A tryptophan on a helix, with its broad indole ring, is the landmark of this site on an N-acetyltransferase domain-containing protein. Around it lie two more tryptophans and a mix of acidic and basic side chains. The binder is a nanobody (VHH) with three variable loops, CDR1 to CDR3.

Target sequence: MSWLPDDFVHPVSVPVPGTSLRLRPIREADTALDYPAVMGSRERLWEIFGPAWAWPGETMTYEEDRIDLLRHEKEIAAHQSFNYALLDQEETALFGCVYIDPPERTGSDGEISWWVVDDLAGGEVERALDAFVPQWIAADWPFQRPRYLGRDITWQDWLALPRATP

Starting nanobody: QVQLQESGGGLVQAGGSLRLSCAASGFTFRNYAMGWYRQAPGKEREFVAWILNSGSTNYADSVKGRFTISRDNAKNTVYLQMNSLKPEDTAVYYCARGGMLRGRDDIYWGQGTQVTVSS

Predicted complex (target, then binder):
């Protein structure tokens, strides 16, 4: 059974209130924006996501990132997972991502996580995103028990939860 | 074909030490982060330690100061030195190779080696 309703239509352009930025589904073609954002923030992102995902690796290449983004694009189209790029209006830079995934652990029906680039970490944009993402999920997504990884549960505590069996 | 083969597990008294090894083949070892996870009876697999290509490390809070991860790229081997062992360290320990994908469990796992710490 799908984790999303068959008639669900995912959002394709989502302004972030209080900023000049918007969220949209990531595409393979975004690799030129994504790669410098990820690798420019690599050490901090590894501290956040490394224990769970072993990402982003020290030697991740542009081609490996492109393959990962191609996977994301295909999975978004098939409603298997979602990666939303945080972009300026002209799409000249990527400032972060919001991930919306089927639950890997029990007790939720959707697992949500996000990051911003190092220059924005701890600042106004991250605070705006932190406030907005739960509101956006509640308004536009069908989850009744969403879980916000790194926000309402630590990554370490999430890793200790029982795995959801499909 | 990727292979990860753990060794060095066994029975040890509390306060003792063990050194785990993981021999890797089927991939370019020096290009991947390598790590250790463990699974205690009735619990989910949990993170223990990662070591990056550069030699940079990170550890779960429960093992910091007691466990040391290291790698030998010439031997395609990652090690876990476990000191000051406690009964709560009893678990099957799995060698892990990092993946390339975000948002997915893209980690390749070994078969595991049992560590039992008696009081």
């Amino acid at each position: 059974m799908s984790w999303l309703p068959d008639d669900f239509v995912h959002p394709v352009s989502v302004p972030v209130p209080g900023t000049s930025l918007r969220l949209r589904p990531i595409r393979e073609a975004d690799t030129a924006l994504d790669y410098p954002a990820v690798m420019g923030s690599r050490e901090r992102l590894w501290e956040i996501f490394g224990p769970a995902w072993a990402w982003p690796g020290e030697t991740m290449t542009y081609e490996e990132d492109r393959i990962d983004l191609l996977r994301h694009e295909k999975e978004i189209a098939a409603h298997q997972s979602f990666n939303y790029a945080l972009l300026d209006q002209e799409e000249t830079a990527l400032f972060g991502c919001v991930y919306i995934d089927p639950p890997e652990r029990t007790g939720s029906d959707g697992e949500i996580s996000w990051w911003v680039v190092d220059d924005l970490a701890g600042g106004e944009v991250e605070r705006a995103l932190d406030a907005f993402v739960p509101q956006w999920i509640a308004a536009d997504w069908p989850f009744q028990r969403p879980r916000y990884l790194g926000r309402d549960i630590t990554w370490q505590d999430w890793l200790a939860l029982p795995r959801a069996t499909p | 074909q990727v292979q990860l083969q753990e060794s060095g597990g066994g029975l040890v008294q509390a306060g003792g030490s063990l050194r785990l090894s993981c021999a890797a083949s089927g991939f370019t070892f020096r290009n991947y982060a390598m790590g250790w996870y463990r699974q205690a009876p009735g619990k989910e697999r949990e993170f223990v330690a990662w070591i990056l290509n550069s030699g940079s490390t990170n550890y779960a809070d429960s093992v910091k100061g007691r466990f040391t991860i290291s790698r030998d790229n010439a031997k395609n081997t990652v090690y876990l030195q476990m000191n000051s062992l406690k009964p709560e360290d009893t678990a099957v320990y799995y060698c892990a190779r990092g993946g390339m994908l975000r948002g997915r469990d893209d980690i390749y796992w070994g078969q595991g080696t049992q560590v039992t710490v008696s009081s």

Residues are numbered sequentially along each chain, not by an antibody scheme. Every structure and every verdict on binding here comes from computation, with no experimental measurement behind it. Each trial applies one or more changes to the template, the best design so far, and is ranked against it.

## Trial 1: S54H + G103Y

Histidine replaces serine in CDR2, and tyrosine replaces a flexible glycine in CDR3. The starting nanobody has no reliable placement on the target, so neither old residue has known contacts. Predicted affinity falls. The variant cannot be placed reliably either, leaving the loss unexplained, and the starting design remains the template.

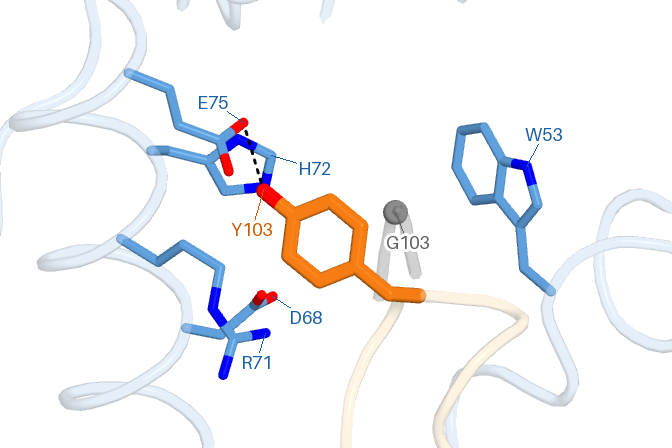
G103Y is shown with the old residue in gray, the new one in orange, and target residues including W53, R71 and H72 in blue. These views use one predicted model apiece and draw its polar contacts as dashes; the text counts only contacts that most of the models share.

## Trial 2: R102I

An arginine in CDR3, with no partners assignable in this template, becomes isoleucine, which is shorter, branched and uncharged. The predicted effect is negative. Losing the charge or the reach may matter, but no trustworthy model of the complex is available to say which.

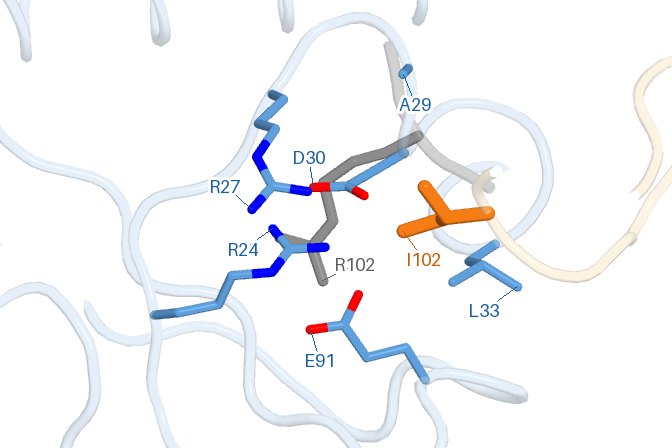
R102I is drawn with target residues including R27, D30 and L33.

## Trial 3: R102P

The same arginine becomes proline, which restricts the backbone and lacks an amide hydrogen to donate. Predicted affinity falls here too. The binding geometry stays uncertain, although two unlike replacements faring poorly suggests that arginine supplies something useful.

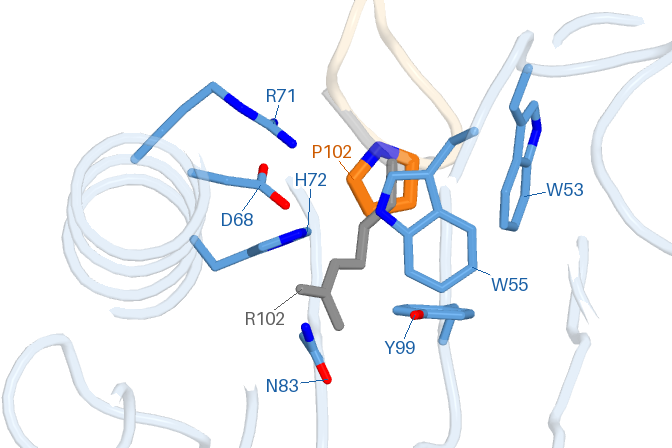
R102P appears among target residues including W53, W55, H72 and Y99.

## Trial 4: S54Y

The small CDR2 serine, its contacts still unknown, gives way to tyrosine, which carries its hydroxyl on a large aromatic ring. The change has a negative predicted effect. Bulk may be unwelcome here, but the variant finds no settled position in which to check that idea.

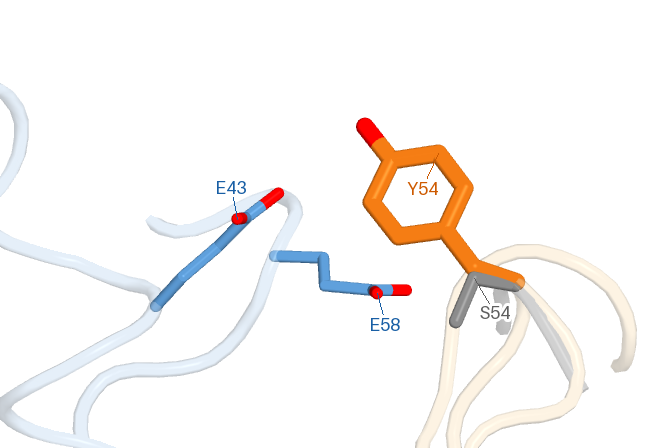
S54Y is shown with target E43 and E58.

## Trial 5: R102I + R104T

Two CDR3 arginines, neither with assignable contacts, are replaced by branched, neutral side chains. Relative to the template, predicted affinity falls, and the complex remains ill defined. Because R102I is unfavorable alone, this pair says little about the threonine.

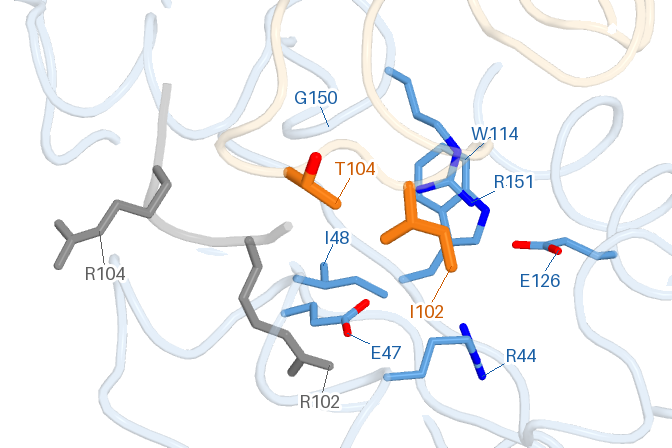
R102I + R104T is drawn with target residues including R44, E47 and W114.

## Trial 6: R102K + D105M

Lysine keeps the positive charge at binder position 102, while methionine removes a negative charge farther along CDR3. What the old residues touch is unknown. The predicted effect is negative, with no dependable contacts to explain it. The template is still the starting nanobody.

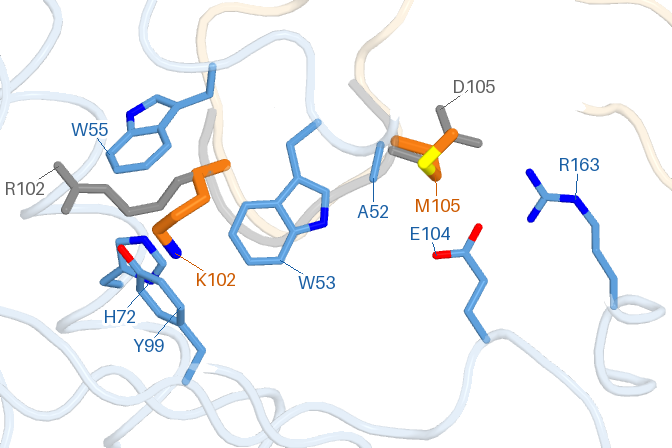
R102K + D105M appears with target residues including W53, Y99, E104 and R163.

## Trial 7: R104S

Binder R104, a long, charged CDR3 residue with no established partners, becomes a small, polar serine. Predicted affinity rises, and this variant becomes the template.

The nanobody now takes up a definite position, with its S104 just brushing target A52, W53 and E104. Such light contact suggests that the gain comes mainly from removing an arginine that is hard to accommodate. A nearby glutamate does not guarantee that a basic side chain will fit.

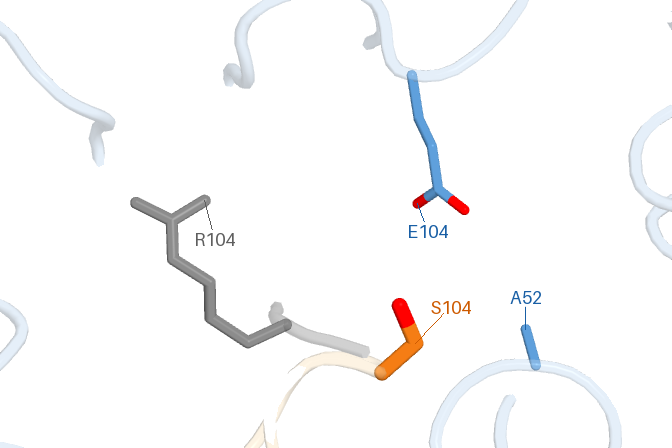
R104S is shown beside target A52 and E104.

## Trial 8: M100F

In CDR3, binder M100 rests against target E64. Replacing it with phenylalanine has a large positive predicted effect, and the change is carried forward.

The ring keeps the contact with target E64 and also reaches M60 and I67. A flat, rigid side chain probably covers this partly nonpolar patch better than a flexible methionine, while giving up less freedom of motion on binding.

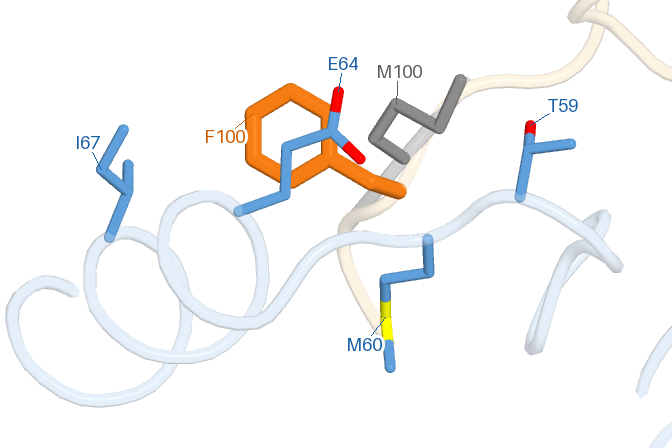
M100F is drawn with target T59, M60, E64 and I67.

## Trial 9: W50D

Binder W50, in CDR2, lies against target W46 and A54 and forms a hydrogen bond to the backbone of target G50. With aspartate in its place, predicted affinity falls steeply, so the template keeps tryptophan.

The variant no longer has a reliable placement. Aspartate offers neither the indole's broad surface nor its hydrogen bond donor, and burying a charge here is probably costly as well.

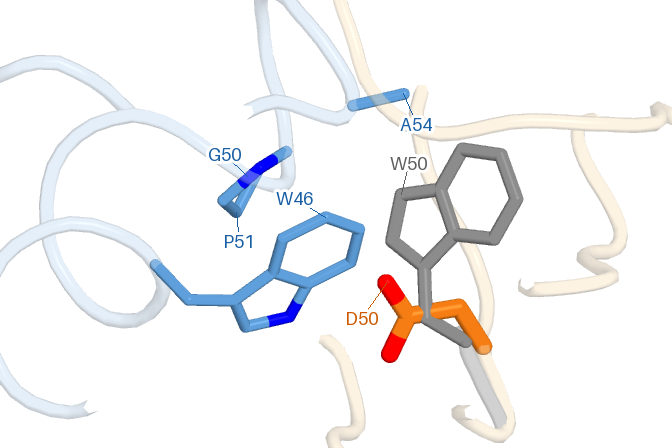
W50D is shown with target W46, G50, P51 and A54.

## Trial 10: L52R + D106N

Arginine replaces a CDR2 leucine that touches target W46 and E58, and asparagine replaces a CDR3 aspartate that has no persistent target contact. The predicted effect is positive, and both changes enter the template.

Binder R52 preserves the leucine's contacts and adds a salt bridge to target E43, while binder N106 has no consistent partner in this model. Elsewhere, binder N53 gains a hydrogen bond to target T59, and binder S104 gains one to target E104. Binder N31 loses its backbone hydrogen bond with T59, and N53 stops packing against target E58. The salt bridge is a plausible source of the gain, but the paired changes cannot be credited separately.

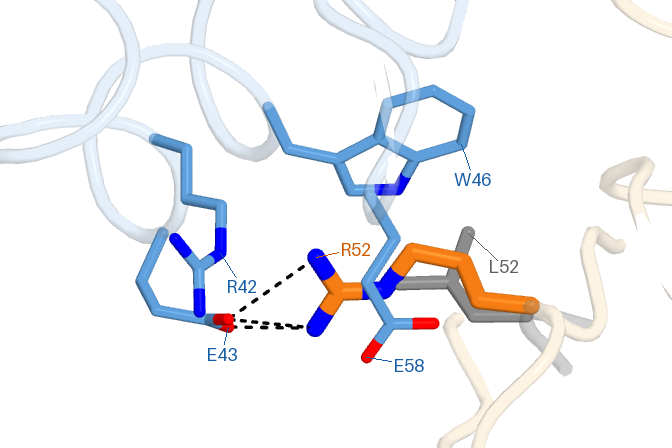
L52R appears with target R42, E43, W46 and E58.

## Trial 11: R52T

Binder R52, which pairs with target E43 and lies along W46 and E58, is shortened to threonine. Predicted affinity falls sharply, and the arginine stays.

Threonine still touches target W46 and E58, even hydrogen bonding to E58, but the salt bridge is gone. Binder N31 regains its backbone bond with target T59, and binder N53 trades its bond to T59 for packing against E58. These contacts apparently cannot replace a long, positive side chain that reaches E43.

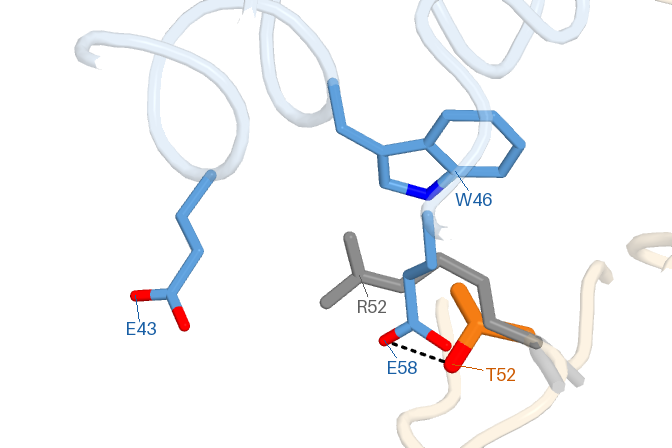
R52T is drawn with target E43, W46 and E58.

## Trial 12: R52Y + L101F

Aromatic rings replace binder R52, the partner of target E43, and CDR3 residue L101, which leans on target D68. The predicted effect is strongly negative, and neither change is kept.

No credible arrangement of the complex remains. Tyrosine cannot form the salt bridge, consistent with the threonine result, but crowding by the phenylalanine could also contribute.

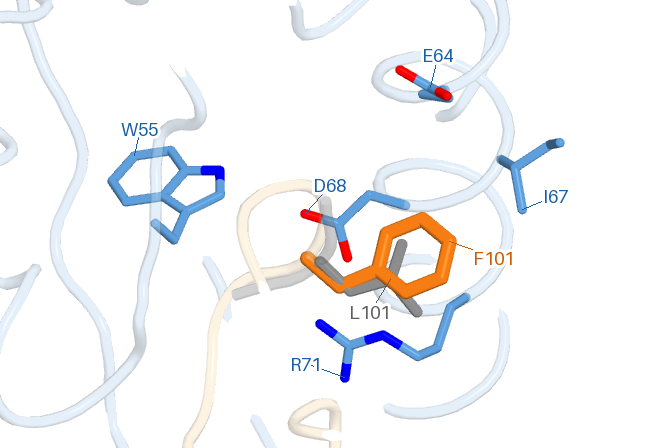
L101F is shown with target residues including W55, I67, D68 and R71.

## Trial 13: N53P

Binder N53, in CDR2, makes a backbone hydrogen bond with target E58 and another hydrogen bond to T59. When it becomes proline, predicted affinity rises, and the variant takes over as the template.

Both bonds disappear, but the proline ring nestles against the same two residues, and binder N31 recovers its backbone hydrogen bond with target T59. Proline may also hold CDR2 in a suitable shape, which would help offset the lost polar contacts.

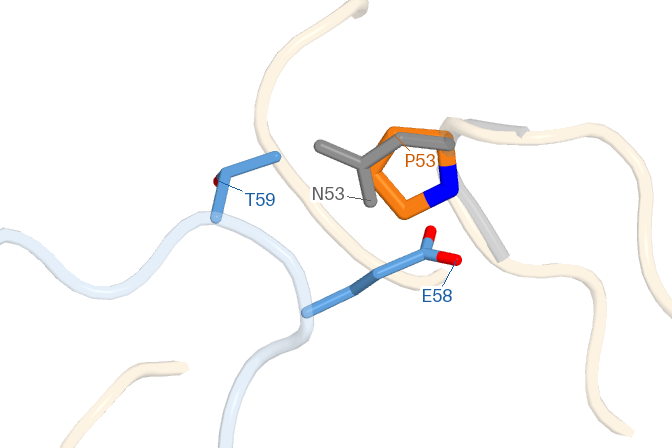
N53P appears beside target E58 and T59.

## Trial 14: S54R

Binder S54 hydrogen bonds to target E58 through both backbone and side chain. Exchanging it for arginine has a negative predicted effect, so serine is retained.

Arginine keeps the backbone bond and lies against E58, but it loses the side-chain bond and brings its charge close to target R42. No salt bridge forms, and repulsion probably adds to the cost of the missing hydroxyl.

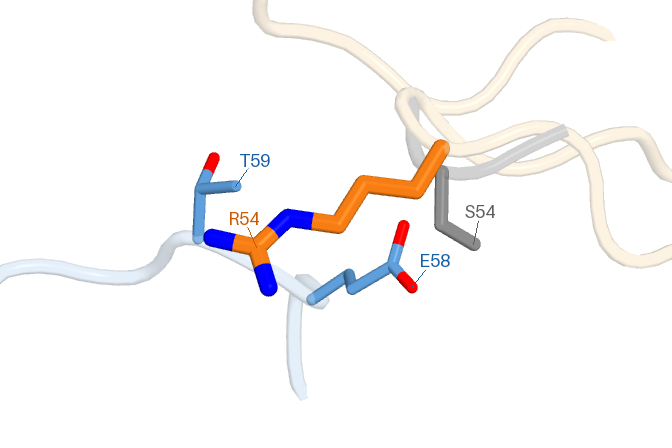
S54R is drawn with target E58 and T59.

## Trial 15: G103L + S104H

Two small CDR3 residues are enlarged: binder G103, which grazes target W53, and binder S104, which hydrogen bonds to target E104. Predicted affinity falls by a wide margin, leaving the template unchanged.

The variant cannot be positioned with confidence. This stretch may have little room for large side chains, as R104S suggests, or it may need glycine's flexibility. The pair does not separate these explanations.

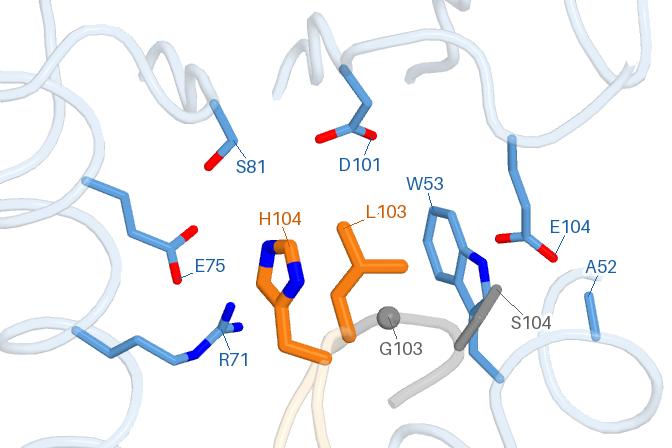
G103L + S104H is shown with target residues including A52, W53, R71 and E104.

## Trial 16: S54T

Threonine keeps the hydroxyl with which binder S54 engages target E58 and adds a methyl group. The predicted effect is negative, and the change is dropped.

Both hydrogen bonds survive, packing against E58 is added, and binder R102 gains a salt bridge with target D68. The contacts therefore do not explain the loss.

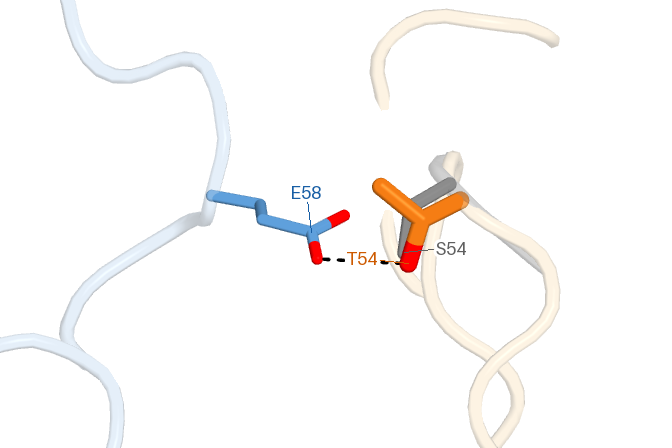
S54T appears next to target E58.

## The resulting design

The best design overall is the template from trial 13, which carries L52R + N53P + M100F + R104S + D106N. Its predicted affinity is far above that of the starting nanobody, and its interface is modelled with confidence.

Final nanobody: QVQLQESGGGLVQAGGSLRLSCAASGFTFRNYAMGWYRQAPGKEREFVAWIRPSGSTNYADSVKGRFTISRDNAKNTVYLQMNSLKPEDTAVYYCARGGFLRGSDNIYWGQGTQVTVSS

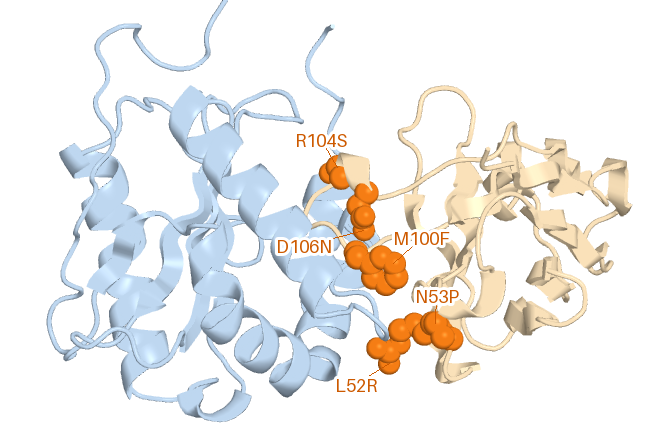
The whole final complex shows the target in pale blue and the binder in pale orange, with side chains that differ from the start as orange spheres.

In CDR2, the predictions favor tryptophan at position 50 against target W46, arginine at 52 reaching target E43, proline at 53 against target E58 and T59, and serine at 54 bonding to E58.

In CDR3, they favor phenylalanine at position 100, which in the final model covers target G57, M60 and E64, and a small, polar serine at 104 beside target E104. Arginine is preferred at 102, where it lies among target W53, W55, H72 and Y99 and forms a salt bridge with D101, despite the nearby positive charge of target R71.

Other modelled contacts support these without being tested individually. Binder N106 now hydrogen bonds to the backbone of target W53 and A54, and binder I107 rests on the same pair. From the framework, Y37 and F47 meet target P51, while binder E44 pairs with target R163.

The predictions argue against aspartate at binder position 50, against giving up arginine at 52 or 102, and against enlarging 54, or 103 and 104 together. They favor aromatic rings on the target's nonpolar patches, long basic side chains where an acidic partner is within comfortable reach, and small residues at positions 54, 103 and 104.